# Interface mutations in a minibinder against the RecR Toprim domain

The binder covers a mostly helical surface on the Toprim domain of recombination protein RecR from Orientia tsutsugamushi. Methionine, phenylalanine and aliphatic side chains form a hydrophobic patch there, bordered by polar and charged residues. All structures and binding effects described here are computed, and none is measured.

Target sequence: STIAVVESVADLWALERSKVFKGWYHVLGKTLSAVSGNDAVNSLKLPKLLNRIREYKVQEIILATNSTIDGQMTAFFVIDYLKDENLKISKLASGIP

Starting design, 79 residues: SIVAYLRIQLPLLRRMLERGSSESELHIFVTILLQVFRQAKGDKEHREEIERIKREARESVERYRREHGADKLNFDWDQ

This is the structural model for those sequences.
């Protein structure tokens, strides 16, 4: 099973409409630039993501944040949070319509 | 704020270096980080902290480069 990590609900719908991805979503709701610096882990709802990964024995995470500086750095932050899990972590190609 | 962003990035960089992330991932990360430092030049209020973070990031990357022969991790930190 696979989870795609997206920045917003709009990004979720864009992926749904493209029919490229068939799996579950984690919507971050914000990026690192919008976090006040005290609690990025909770602000990006990463404990909830980790719980889902463990509960549903997710095998793959696809990082589908935007190709902006903020999106790329947010993706690196998420990768670091999940570094101890036995997961395949991939980045979605930036050209997905 | 941009300084809050940089406060998160320094520990992340250190963890990536410590766990031996690929040279290609490290190169991408530091390339992007340098763009953030360039954008941060306008922040007069936090100038000293931004320069400290930059100095520490440089020291960490240069140490890693020397220790691992990671010759592609050679950046212009003065821009």

From binder helix 1, Y5, I8, Q9, L12 and M16 together cover target L32, M73, F76 and F77. From helix 2, I28, F29, I32, L33 and Q35 lie along target I69, Q72, M73 and F76. Binder R15 and the loop residue R19 form salt bridges with target D80. Each trial mutates the working design, meaning the best design so far, and is compared with it.

## Trial 1: R19V

The R19V variant shows greatly reduced predicted binding to the target. In the working design, this loop arginine pairs with target D80 and rests against target K83. Valine is short and uncharged, so loss of the salt bridge is a plausible cause, although the variant cannot be placed reliably on the target. R19 is retained.

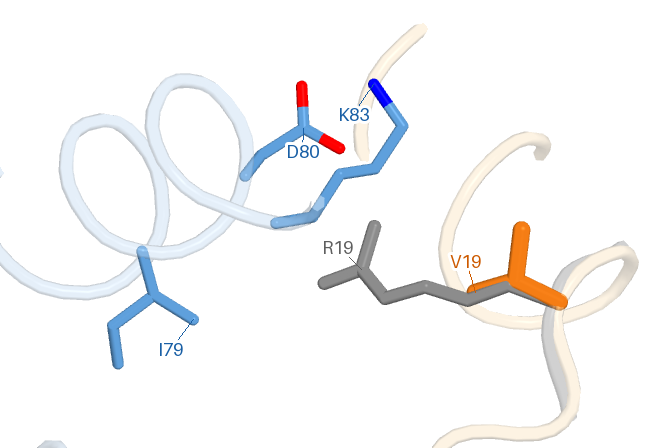
R19V laid onto the earlier design's pose, with the old side chain in gray, the new one in orange and target I79, D80 and K83 in blue. In every panel, a dashed line is a polar contact in that particular model; some don't hold up in repeat predictions, and the text doesn't count them.

## Trial 2: Y5N/R15K

For binding to the target, Y5N/R15K is predicted to be detrimental. In binder helix 1, Y5 contacts target L32, S33, D70 and M73, while R15 pairs with target D80. Asparagine gives up the aromatic surface, and lysine keeps the charge but lacks arginine's broad guanidinium group. Either could matter, and the variant's binding geometry is uncertain. Neither mutation is kept.

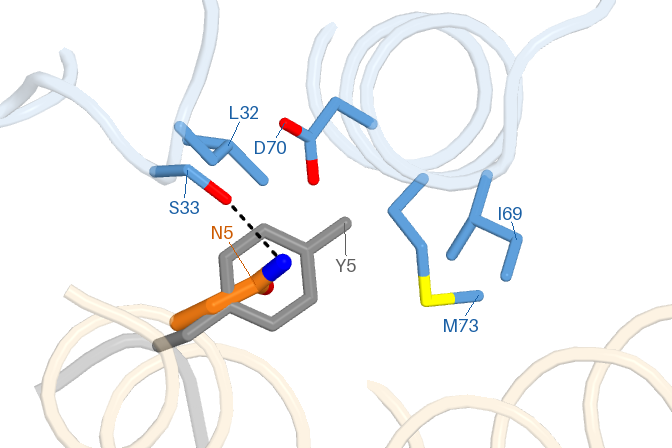
Y5N with target L32, S33, I69, D70 and M73.

## Trial 3: Y5D

Y5D is expected to give a poorer binder than the working design. Aspartate still touches target S33 but loses the tyrosine's packing against target L32, D70 and M73. It also brings a negative charge close to D70, so repulsion probably compounds the loss of hydrophobic cover. Y5 stays.

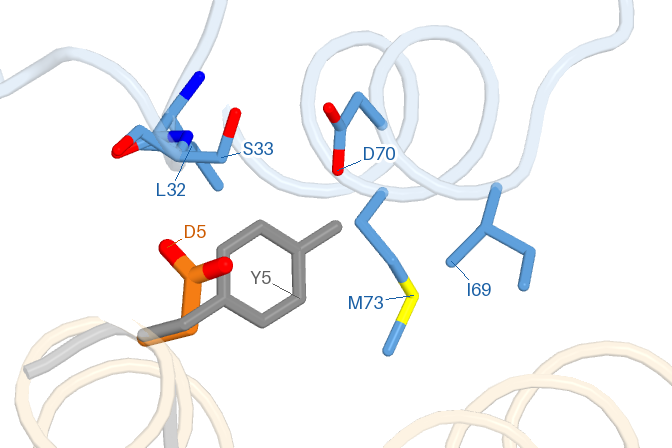
Y5D beside target L32, S33, I69, D70 and M73.

## Trial 4: I28E

The I28E variant shows improved binding in the prediction. Like isoleucine, glutamate at this helix 2 position lies against target F76, and it adds a salt bridge to K91 on a target strand. The site appears to suit a polar group at the rim of the hydrophobic patch, though how much the salt bridge itself contributes is unclear. I28E enters the working design.

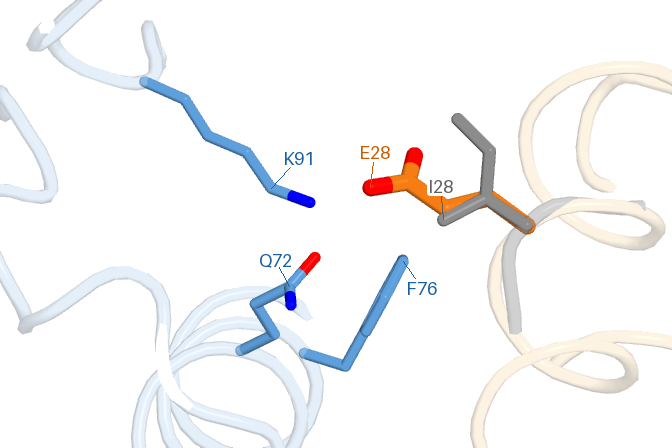
I28E with target Q72, F76 and K91.

## Trial 5: I8L

For modelled binding, I8L is detrimental. Isoleucine in binder helix 1 sits against target L32 and F77, whereas leucine only grazes L32. Binder L12 also loses contact with target F77, although binder Y5 gains a hydrogen bond to target D70. In this design, moving the side-chain branch seems to loosen the packing around F77. I8 is retained.

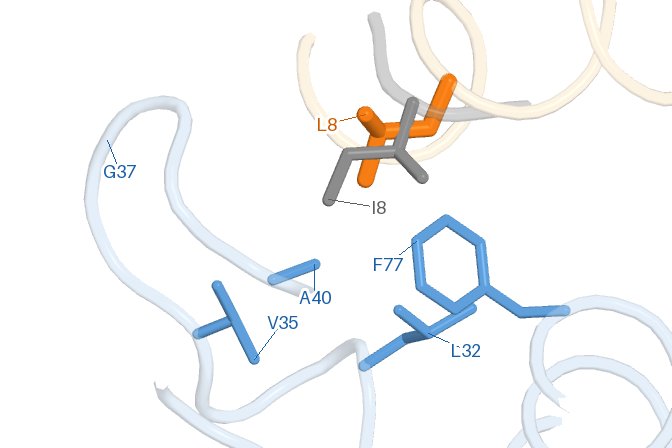
I8L among target L32, V35, G37, A40 and F77.

## Trial 6: E25D

With E25D, the binder is predicted to be poorer than the working design. This helix 2 residue contacts target F76 both before and after the mutation. Aspartate holds the same charge closer to the backbone and generally favors helices less than glutamate, which may matter, but the contacts do not explain the decline. E25 stays.

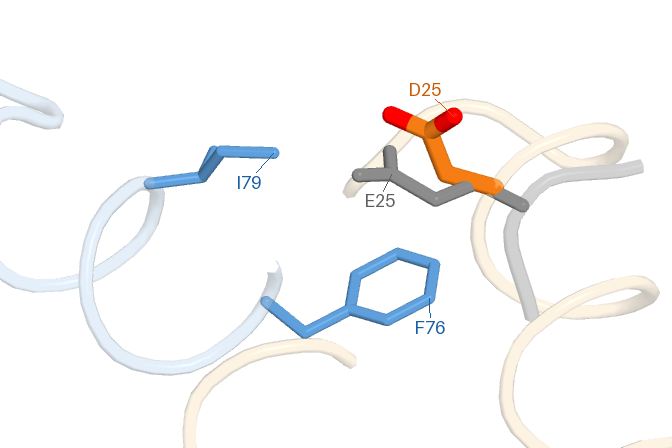
E25D with target F76 and I79.

## Trial 7: L12F

The L12F variant shows sharply reduced computed binding. Binder L12 occupies a central position on helix 1, against target F76, F77 and D80. Phenylalanine is also hydrophobic, but its larger, rigid ring may not fit among them. The variant has no dependable bound model in which to check this, and it is discarded.

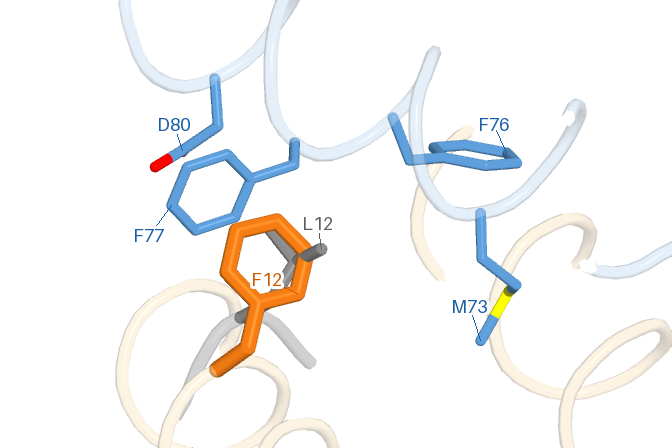
L12F amid target M73, F76, F77 and D80.

## Trial 8: E25D/Q39L

For binding to the target, E25D/Q39L is predicted to be strongly detrimental. On binder helix 2, residue 25 keeps its contact with target F76, and residue 39 only brushes target I69 as either glutamine or leucine. These unchanged contacts offer no explanation. The decline exceeds that of E25D alone, suggesting an added cost from Q39L in this pairing. Both are dropped.

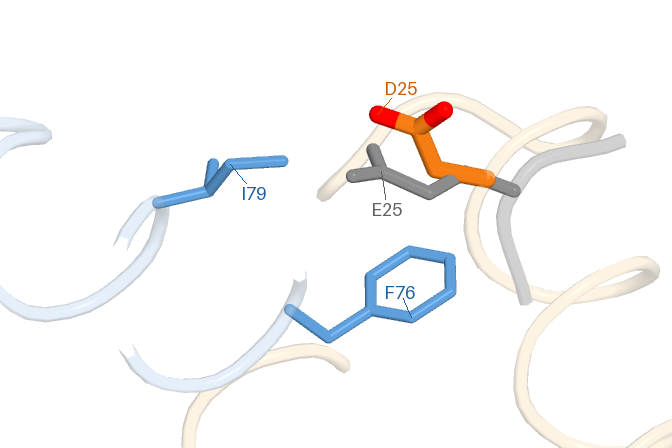
The E25D mutation beside target F76 and I79.

## Trial 9: E25D/Q35G

E25D/Q35G is expected to make a much poorer binder than the working design. Before mutation, binder E25 meets target F76 and binder Q35 meets target I69; afterwards, the binding mode is unresolved. Glycine removes the side chain that covers I69 and tends to destabilize helices, so it may weaken helix 2 beyond any effect of E25D. The working design is unchanged.

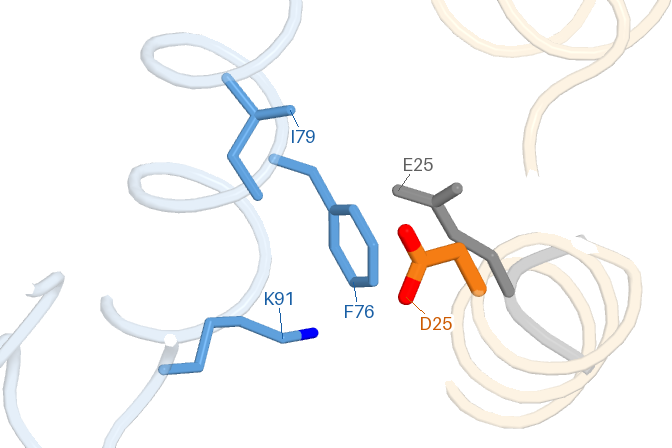
E25D with target F76, I79 and K91.

## Trial 10: V36W

The V36W variant shows much weaker predicted binding. Binder V36, on helix 2, makes only marginal contact with target I69, and the tryptophan variant yields no trustworthy placement. A light contact need not mean that there is room to spare, and the bulky indole may crowd the target or the binder's own helices. V36 is retained.

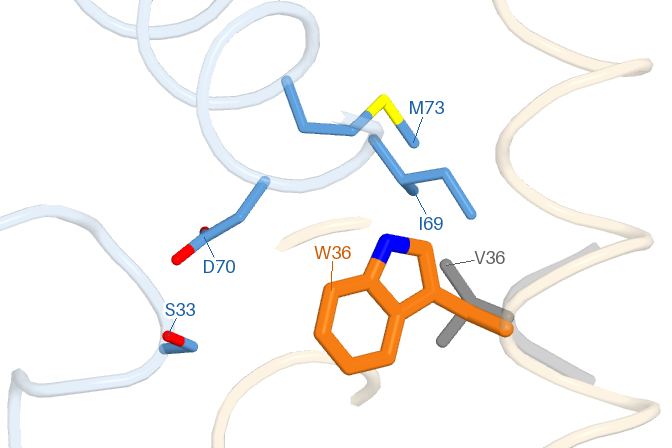
V36W near target S33, I69, D70 and M73.

## Trial 11: L12Y/F29W

For computed binding, L12Y/F29W is highly detrimental. Binder L12 contacts target F76, F77 and D80 from helix 1, and binder F29 contacts target M73 and F76 from helix 2. Enlarging both may overfill the center of the interface. The variant's contacts cannot be assigned with confidence, nor can the separate effects of its mutations. Neither is kept.

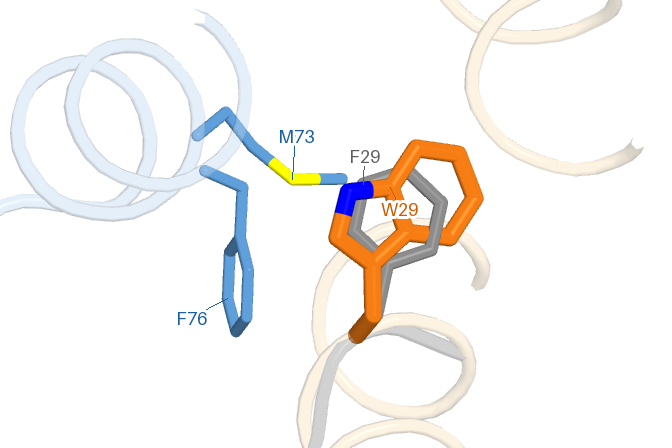
F29W laid onto the earlier design's pose, with target M73 and F76.

## Trial 12: Q9W

Q9W leaves the binder far poorer than the working design in the prediction. Tryptophan on helix 1 preserves glutamine's contact with target M73, but binder L33 loses its own contact with that methionine. The large ring may therefore disturb the way the two helices share M73. Q9 stays.

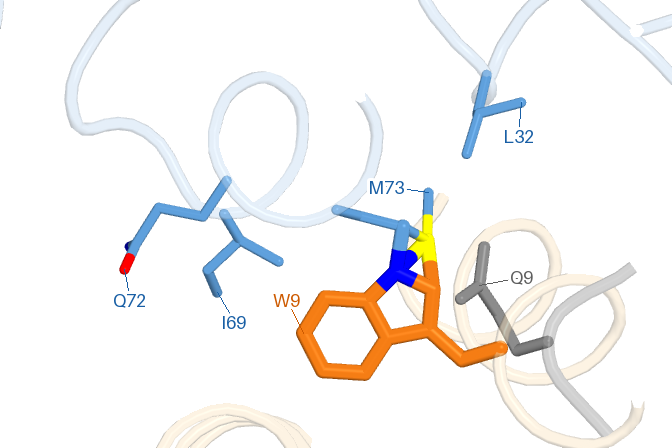
Q9W with target L32, I69, Q72 and M73.

## Trial 13: R15K/F29I

The R15K/F29I variant shows a large fall in modelled binding. In the working design, R15 forms a salt bridge with target D80 and F29 lies against target M73 and F76; no reliable arrangement emerges for the variant. Lysine may alter the charge pairing, and isoleucine may fill the phenyl ring's space poorly. Neither mutation is tested alone, and both are discarded.

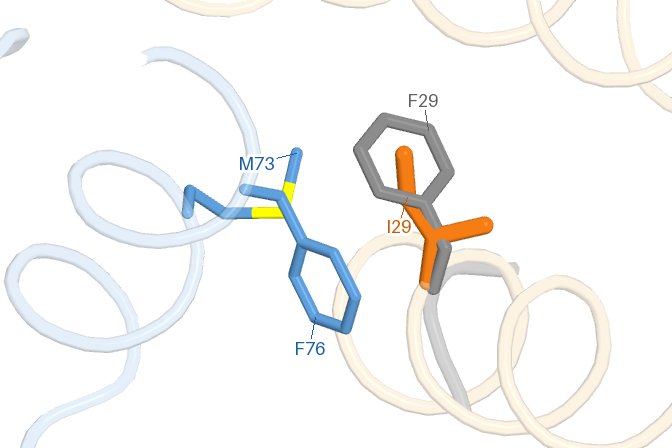
F29I beside target M73 and F76.

## Trial 14: E18A/S21W

For binding to the target, E18A/S21W is predicted to be beneficial. Binder S21, in the loop, has no persistent target contact, whereas tryptophan spreads across target F76, I79, D80 and K83. Residue 18 on helix 1 has no steady contact in either form.

Elsewhere, binder R19 gains a hydrogen bond to the backbone of target D80 and a salt bridge with target D84. Binder Y5 gains a hydrogen bond to target D70, while binder E25 loses contact with target F76. The indole plausibly extends the buried surface and steadies the loop, but its effect is not isolated from that of E18A. Both mutations join I28E in the working design.

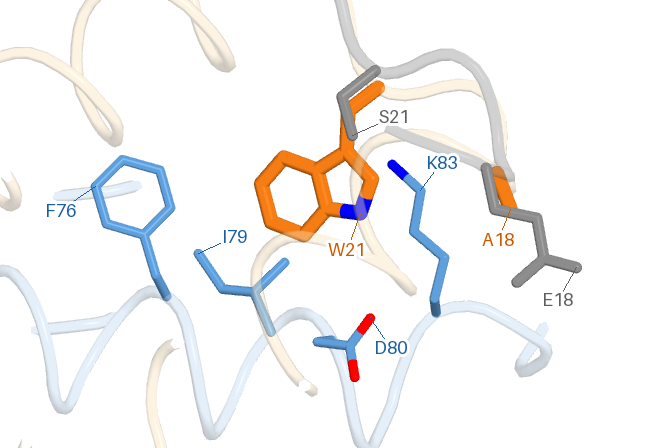
E18A/S21W with target F76, I79, D80 and K83.

## Trial 15: E28T/I32V

E28T/I32V is expected to bind on par with the working design. On binder helix 2, T28 stays against target F76 but loses the salt bridge to target K91. The smaller V32 keeps target I69 and M73 but no longer reaches target Q72. The lost contacts seem dispensable here, unless the mutations offset each other. Neither is carried forward.

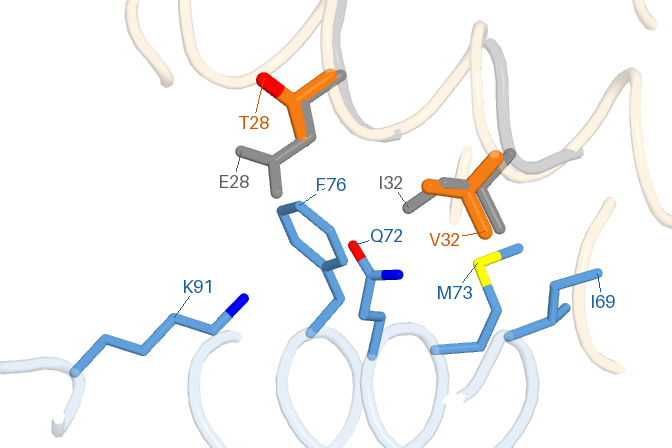
E28T/I32V with target I69, Q72, M73, F76 and K91.

## Trial 16: I8L/E28Q

The I8L/E28Q variant shows essentially unchanged predicted binding. Binder L8 again loses target F77 and only skims target L32. Binder Q28 remains against target F76 and trades the salt bridge with target K91 for a hydrogen bond to target Q72. Given the earlier cost of I8L alone, either glutamine compensates or the present design tolerates leucine better. The pair is not adopted.

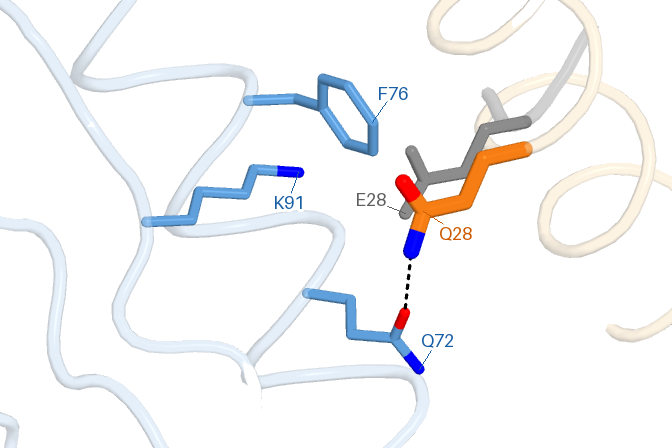
E28Q near target Q72, F76 and K91.

## Trial 17: E28D

For modelled binding, E28D is neutral. The shorter aspartate loses the salt bridge with target K91 and scarcely reaches target F76. This single mutation suggests that neither contact is essential in the present design, and that the earlier benefit of I28E may owe more to polarity than to a specific charge pair. E28 is retained.

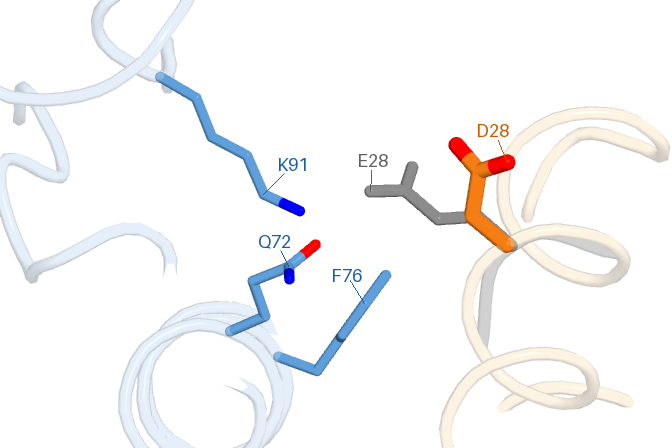
E28D near target Q72, F76 and K91.

## Trial 18: I32L

I32L is predicted to give a far better binder than the working design. Leucine on helix 2 keeps isoleucine's contacts with target I69, Q72 and M73 and also reaches target F76. Binder Y5 additionally gains packing against target D70. Leucine branches farther from the backbone than isoleucine or valine and generally suits helices better, so it probably improves the fit without adding bulk. I32L is kept.

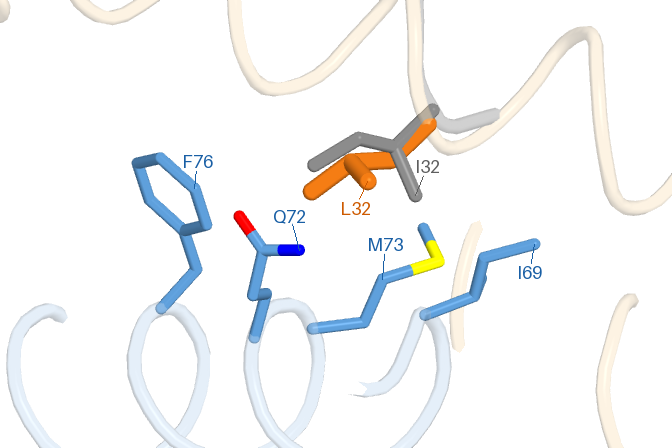
I32L with target I69, Q72, M73 and F76.

## Final design and target preferences

The best design overall is E18A/S21W/I28E/I32L. Its predicted binding is far better than that of the starting design, and its interface is modelled with confidence.

Final sequence: SIVAYLRIQLPLLRRMLARGWSESELHEFVTLLLQVFRQAKGDKEHREEIERIKREARESVERYRREHGADKLNFDWDQ

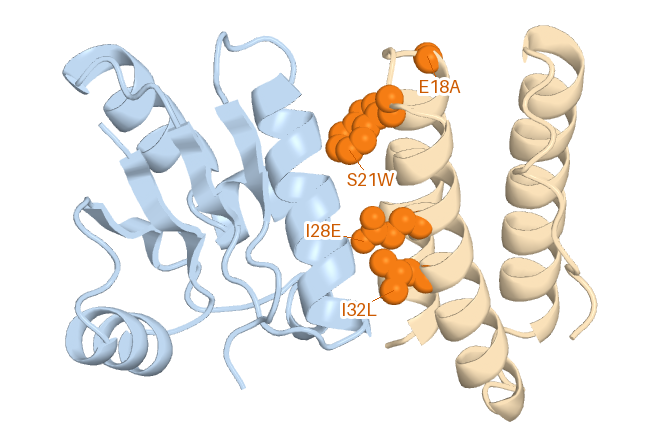
The final complex, with the target in pale blue, the binder in pale orange and side chains that differ from the start as orange spheres.

The predictions favor closely fitted hydrophobic side chains over target M73, F76 and F77, supplied by binder I8, L12, M16, F29, L32 and L33, with leucine strongly preferred to isoleucine at position 32. Binder Q9 and Q35 add cover over target M73 and I69, respectively.

At the edges, they favor aromatic residues: binder Y5 beside target L32 and D70, and binder W21, tested only together with A18, across target F76, I79, D80 and K83. They also support keeping binder R15 and R19 opposite target D80, with the more direct evidence for R19, which also reaches target D84. Binder position 28 accepts several polar side chains and does not appear to require a salbridge to target K91.

The predictions argue against larger aromatic residues at binder positions 9, 12 and 36, a negative charge at position 5, valine at position 19 and aspartate at position 25. Replacements of binder F29, Q35 and Q39 also fare poorly, though only paired mutations test them. Overall, the modelled target prefers a well-matched shape at the center, added surface at the loop edge and positive charge facing D80 and D84.